# Side-chain swaps at a minibinder–ferredoxin interface

The site on this Actinomycetes ferredoxin posed a mixed chemical problem. Much of it lay in loops, where nonpolar side chains sat among charged residues and exposed backbone groups. A binder had to cover the nonpolar surface while compensating for the water it displaced from the polar groups.

Target sequence: MTYVITEACVDVLDKTCIKECPVDCIYEGERMMYIHPAECIDCGACEPVCPVEAIHYETDLPDGVRHYQQINADFFSEIGSPGGARRVGKLSADPPIVKNLELRSGTGGR

Starting 66-residue minibinder: SRTRRLKNFVHFLRRNIYSLSEEELEQAKRDFAREVEGELDPYDRERFRRFLAFMLREVRHHFRHQ

Folding the sequences together gives this model.
Amino acid sequence: MTYVITEACVDVLDKTCIKECPVDCIYEGERMMYIHPAECIDCGACEPVCPVEAIHYETDLPDGVRHYQQINADFFSEIGSPGGARRVGKLSADPPIVKNLELRSGTGGR
Amino acid sequence: SRTRRLKNFVHFLRRNIYSLSEEELEQAKRDFAREVEGELDPYDRERFRRFLAFMLREVRHHFRHQ
């Protein structure tokens, strides 16, 4: 089980969360940030700093965004585990379900 | 693996945050840092130190004067 970034992050991309991750497992896509499920150590340091409350522990996911657990995992399906977001930078790997969301003003799900 | 050991330590801290003294938590932190030091590059070590400080602030918030 890990922390998960959800729809509230779409088109916000605040990025304060990156600075708090002790293992650098929060990666930047084009429309949202993604937590690597195999690199995350469950520490929770990223959750309280997100201004739109997009980050939740997997077991605490609101019902409307539970599918974001798989969406975070899917971002890494071709990339694997780089071992740190600093190694790869911003990636054009957003899963189609995120790519196809209507443009937002930071008002996505939770 | 490195991720598993770090996860285990995070869970250890959360489980024991209210039952160990600040000195015991600091010693556990130093012992764990020594154990994993060679597995983290210098950039990750600084982030890890900040994470440990975050955990101690949670101890002080919840443990202090409740």

All structures and binding outcomes here are predictions, with no experimental measurements behind them. Each variant was made from the incumbent, the best design so far, and compared with it.

## Helix 3 and the neighbouring face of helix 1

The first swap, R47K, changed a helix 3 arginine that lay against target C21, P22 and D24, hydrogen-bonding to the C21 backbone and forming a salt bridge with D24. In this binder, it did not appreciably alter predicted binding. The lysine lost the bridge and approached the like-charged target R86, but a bond to the target I18 backbone may have compensated.

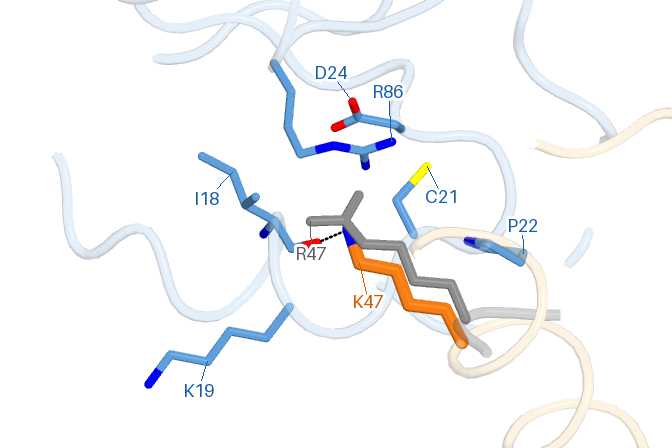
R47K (old side chain gray, new orange) with target I18, C21, D24 and R86 (blue). Only one of the repeated predictions is pictured each time, with dashes for its possible hydrogen bonds; the text counts only contacts that most of the models share.

D44Y replaced a helix 3 aspartate paired with target R86. In the computation, the swap appeared to be neutral. The tyrosine packed against and hydrogen-bonded to target D24, while binder R14 gained a bond to target Y3, suggesting an even exchange.

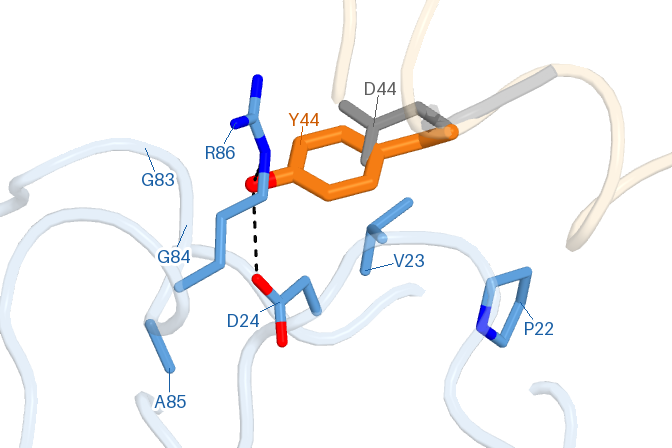
D44Y beside target V23, D24 and R86.

T3E, R47M and F51L together altered a helix 1 threonine grazing target A38–I41, the arginine bridging to target D24, and a helix 3 ring resting on target P22 and C43. Introduced into the binder, they compromised predicted affinity. No reliable pose emerged, so the cause remained unresolved.

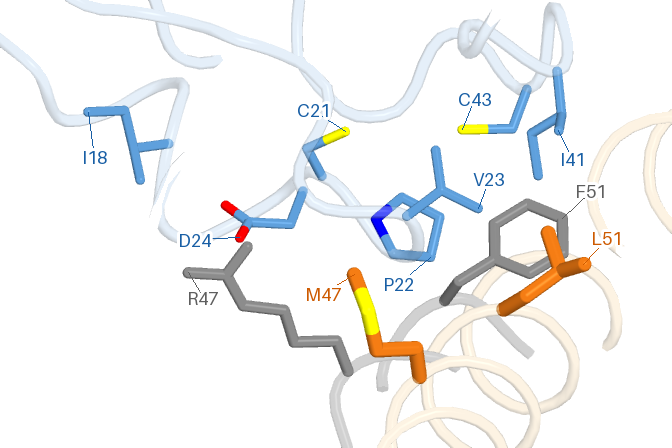
R47M and F51L with target C21, P22, D24 and C43.

The next variant combined V10K, H11F and F51Y. On helix 1, V10 had covered target I41 and C43 and H11 had brushed target D42, while F51 met target P22 and C43. Against the target, this variant was predicted to perform worse than the incumbent. Its placement was uncertain; putting a charge on a nonpolar patch was one possible cost.

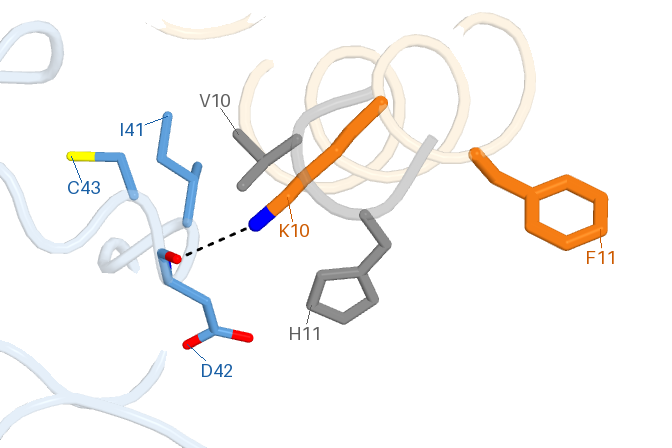
V10K and H11F with target I41, D42 and C43.

R2L and N8E, at helix 1 positions without stable contacts, accompanied R47N at the arginine engaging target C21, P22 and D24. With these in place, modelled binding stayed level. The asparagine hydrogen-bonded to the backbone of target K19 and C21, suggesting that backbone bonding could sustain this position without a charge.

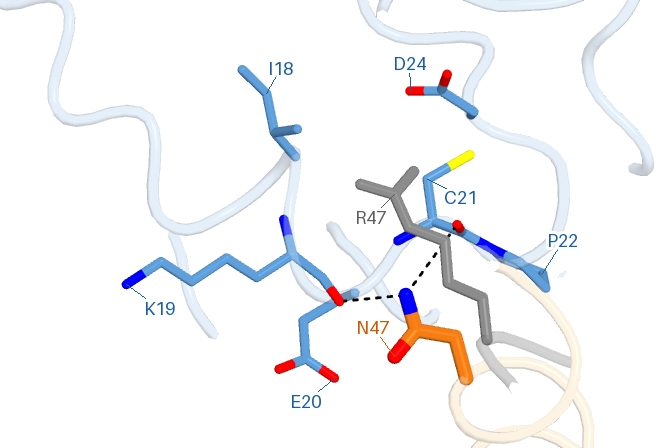
R47N with target K19, C21 and P22.

F54A removed a helix 3 ring lying on target A45. The variant was predicted to be about as good a binder as the incumbent. Alanine made no lasting contact, so the ring probably contributed little at this stage.

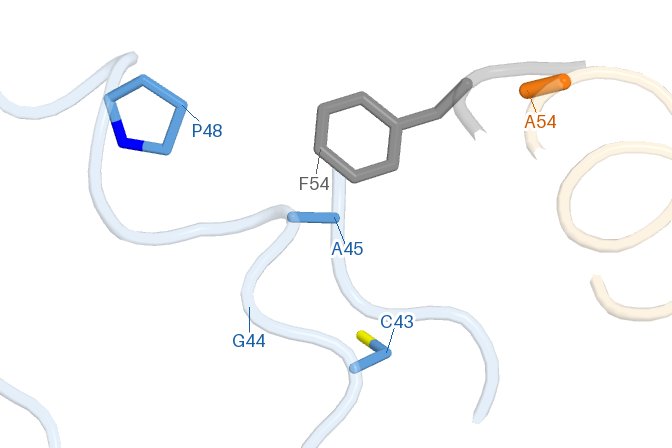
F54A near target G44, A45 and P48.

## Around target P22 and V23

T3F enlarged the threonine that skimmed target A38–I41. In this binder, it left predicted binding essentially unchanged. The ring reached target V23, E39 and G83, and binder F51 gained target I41, but binder V10 left target C43, perhaps offsetting the added packing.

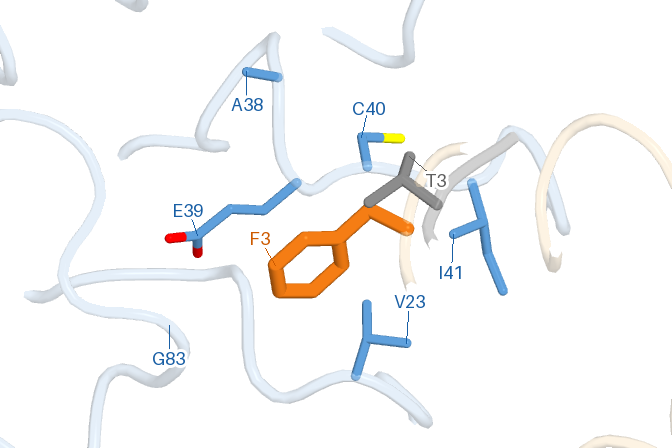
T3F with target V23, E39 and G83.

D44L removed the aspartate bridging to target R86. As modelled, the swap appeared neutral. Leucine settled on target V23, a nonpolar contact that may have balanced the loss of both that bridge and the one from binder D41 to R86.

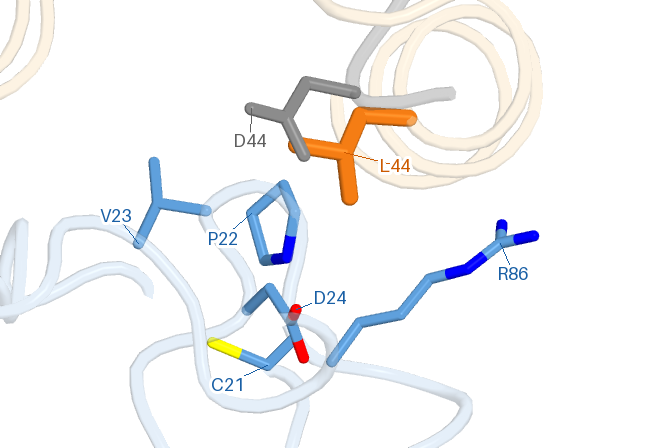
D44L with target V23, D24 and R86.

R2Y, still on the starting design, replaced an arginine with no steady partner. It gave a greatly improved predicted affinity, and the variant became the incumbent. The tyrosine hydrogen-bonded to the target P22 backbone. Binder T3, L6 and F51 gained packing on target V23, P22 and I41, respectively, although binder V10 left I41. The new bond plausibly helped seat helix 1 over this nonpolar patch.

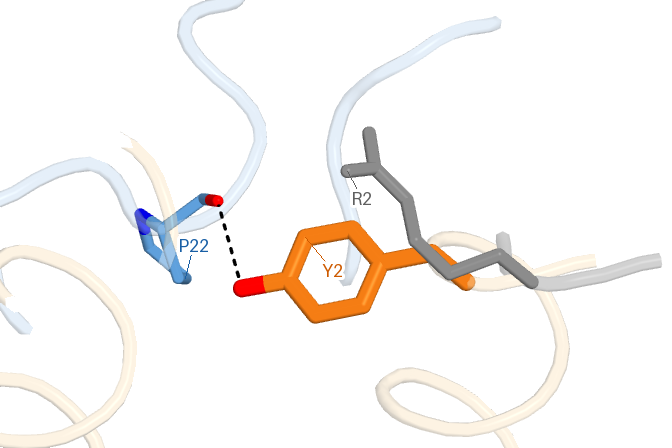
R2Y with target P22, the old binder laid onto the new pose.

## The target's I18–D24 and I41–C43 segments

R47K was then applied to the Y2 incumbent, whose R47 bonded to the backbone of target I18 and C21 and leaned on target K19. With lysine in place, predicted binding fell. It kept both bonds and bridged to target D24, but binder Y2 lost its backbone bond and binder D44 approached the like-charged D24. Those indirect costs may have outweighed the bridge.

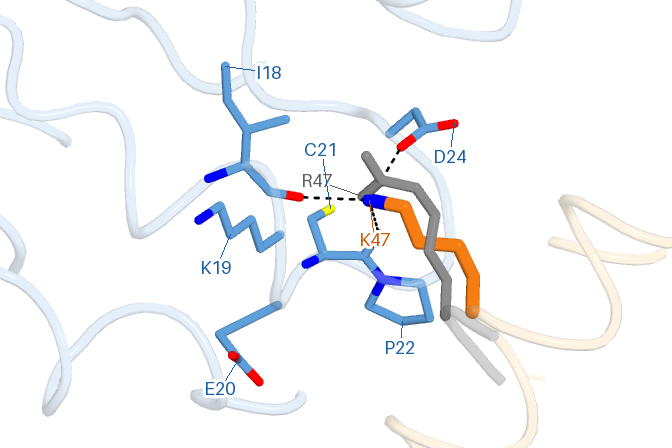
R47K with target I18, C21, P22 and D24.

L6K, R14V and F51W changed a leucine on target P22 and I41, a helix 1 arginine bonded to the target D42 backbone, and the ring spanning target P22, I41 and C43. This variant was predicted to perform far worse than the incumbent. It could not be placed confidently. Charge or extra bulk may have disrupted the nonpolar centre, but no swap was isolated.

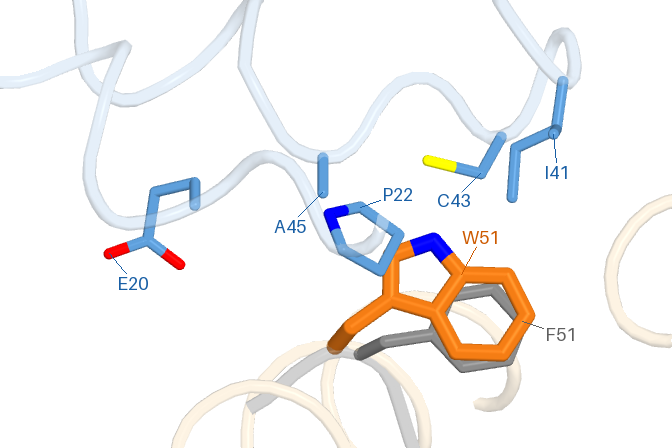
F51W laid onto the earlier design's pose, with target P22, I41 and C43.

V10T, R14H and E39Y altered the valine on target C43, the arginine on target D42, and a helix 2 glutamate lacking steady contact. With all three in place, computed binding fell sharply. Threonine still met C43, histidine only grazed D42, and tyrosine found no partner. These modest changes did not readily explain so large a loss.

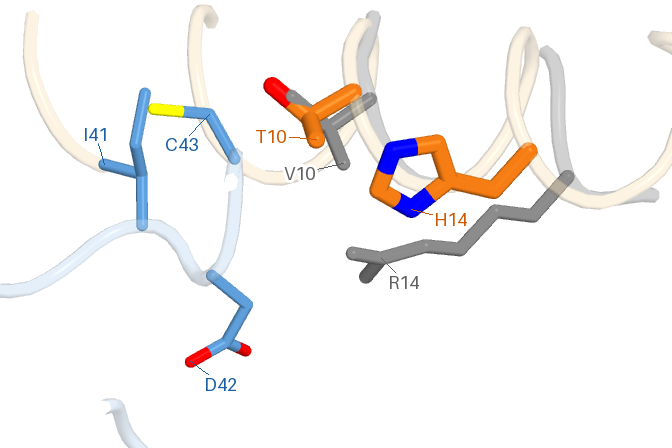
V10T and R14H with target I41, D42 and C43.

R47L replaced the arginine bonded to target I18 and C21. The variant was predicted to be a far worse binder than the incumbent. Leucine scarcely reached target C21 and P22, and binder R50 lost its salt bridge to target E20. Unlike lysine or asparagine, leucine has no side-chain hydrogen-bond donor, which probably made it unsuited to this exposed backbone.

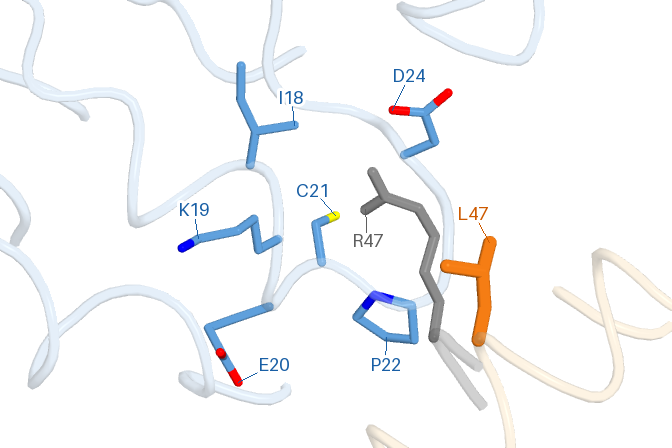
R47L with target I18, E20, C21 and P22.

N8E, R14F and D44S changed a noncontacting asparagine, the arginine on target D42, and an aspartate now only brushing target R86. In this binder, they reduced predicted binding. None of the new residues held a contact, and binder D41 lost its bridge to R86. A new bond from binder H11 to target D42 apparently did not make up the difference.

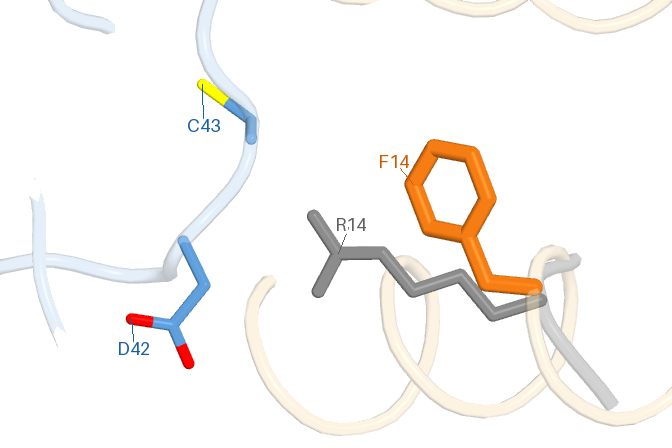
R14F beside target D42 and C43.

R14H, D44Y and R47K jointly replaced the arginine on target D42, the aspartate near target R86, and the arginine bonded to target I18 and C21. In the computation, they appeared to boost binding greatly, and all three were carried forward. H14 made no stable contact, but Y44 packed against target V23, D24 and R86, while K47 kept both backbone bonds and bridged to D24. Removing the negative charge at binder position 44 may have relieved the repulsion seen with R47K alone, although the combination left individual credit uncertain.

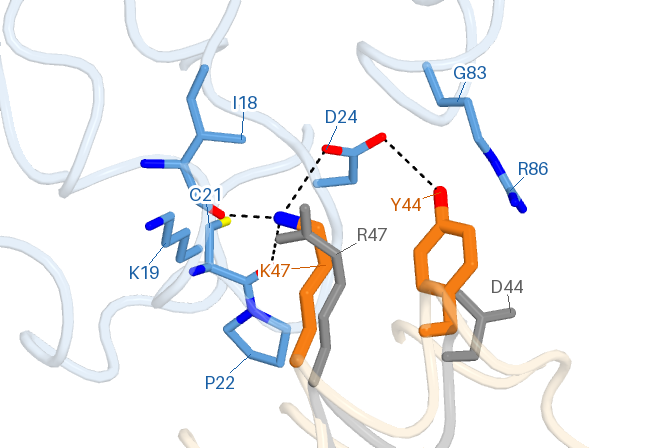
R47K and D44Y with target I18, C21, D24 and R86.

K47R reverted the lysine that engaged target I18, C21 and D24. Introduced into the new incumbent, it conserved predicted affinity, and lysine was retained. Arginine made the same backbone bonds and salt bridge, suggesting that either cation served beside Y44.

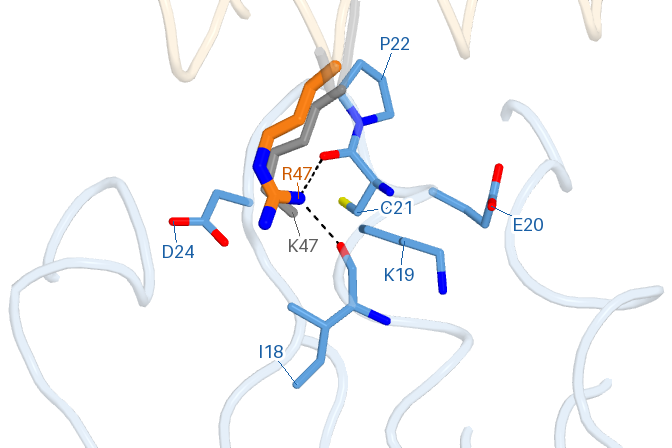
K47R with target I18, C21, P22 and D24.

## Helix 2 and the interface aromatics

K29I changed a helix 2 lysine with no persistent target contact. The variant was predicted to perform better than the incumbent and replaced it. Isoleucine likewise had no partner on the target, and binder K47 lost its bond to target C21, so the contacts did not explain the gain.

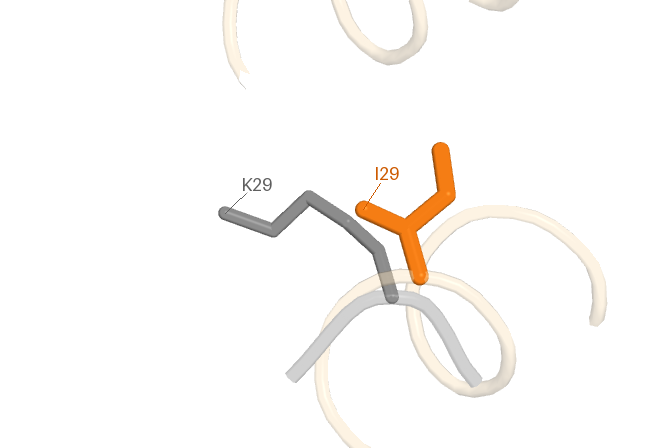
K29I, with no target residue close enough to be drawn.

Y43N shortened a helix 3 tyrosine that hydrogen-bonded to target D24 and lay against D24 and R86. With asparagine in place, predicted binding fell steeply. It touched only R86, and binder R50 came off target K19. Asparagine probably lacked the reach and surface to engage D24 as well.

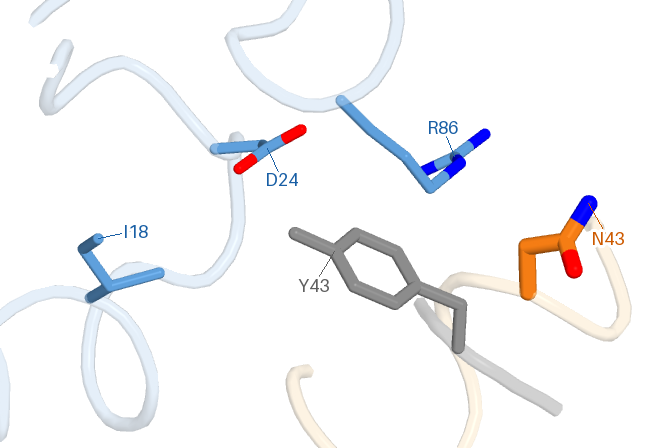
Y43N with target I18, D24 and R86.

Y2L, Y43M and F51L removed three rings: Y2 on target P22 and V23, Y43 on target D24 and R86, and F51 on target P22, I41 and C43. The variant was predicted to be a far worse binder than the incumbent. L2 and M43 held no contacts, L51 lost I41, and binder T3 and L6 lost target V23 and P22, respectively. Lost hydrogen bonds and thinner packing probably both contributed.

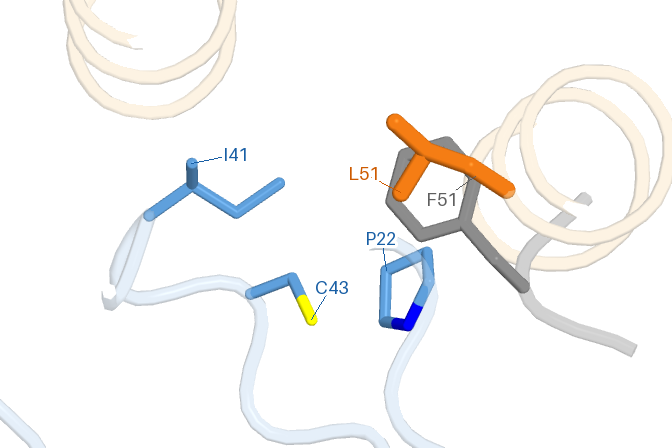
F51L with target P22, I41 and C43.

## The assembled interface

The best design carried R2Y, R14H, K29I, D44Y and R47K. It was predicted to bind far better than the start, with a confidently modelled interface.

Final sequence: SYTRRLKNFVHFLHRNIYSLSEEELEQAIRDFAREVEGELDPYYREKFRRFLAFMLREVRHHFRHQ

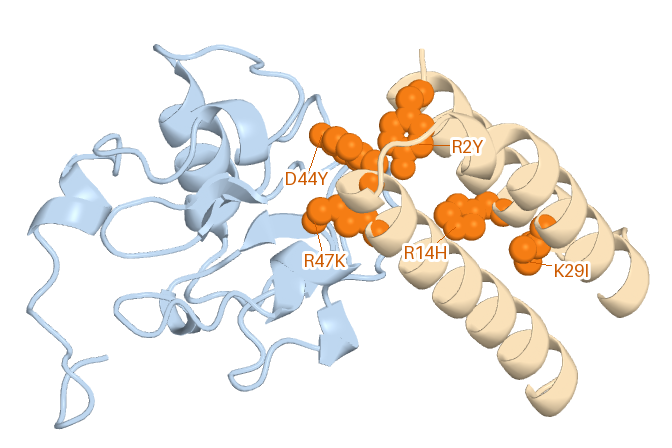
The final complex, with the target pale blue, the binder pale orange and side chains that differ from the start as orange spheres.

The predictions favored a nonpolar centre, with binder L6, V10 and F51 covering target P22, I41 and C43, bordered by tyrosines. Binder Y2 bonded to the target P22 backbone and Y43 engaged target D24 and R86, both supported by single swaps. Y44 added packing on target V23, D24 and R86, but figured in a gain only in combination. Binder position 47 called for a hydrogen-bond donor to the target backbone, with lysine and arginine comparable beside Y44. Binder D41 and R50 supplied salt bridges to target R86 and E20, while I29 was favored for unexplained reasons.

The predictions argued against leucine at binder position 47, asparagine at 43, and K47 beside D44 once Y2 was present. More tentatively, because these swaps came only in groups, they favored keeping lysine out of positions 6 and 10 and retaining phenylalanine at 51.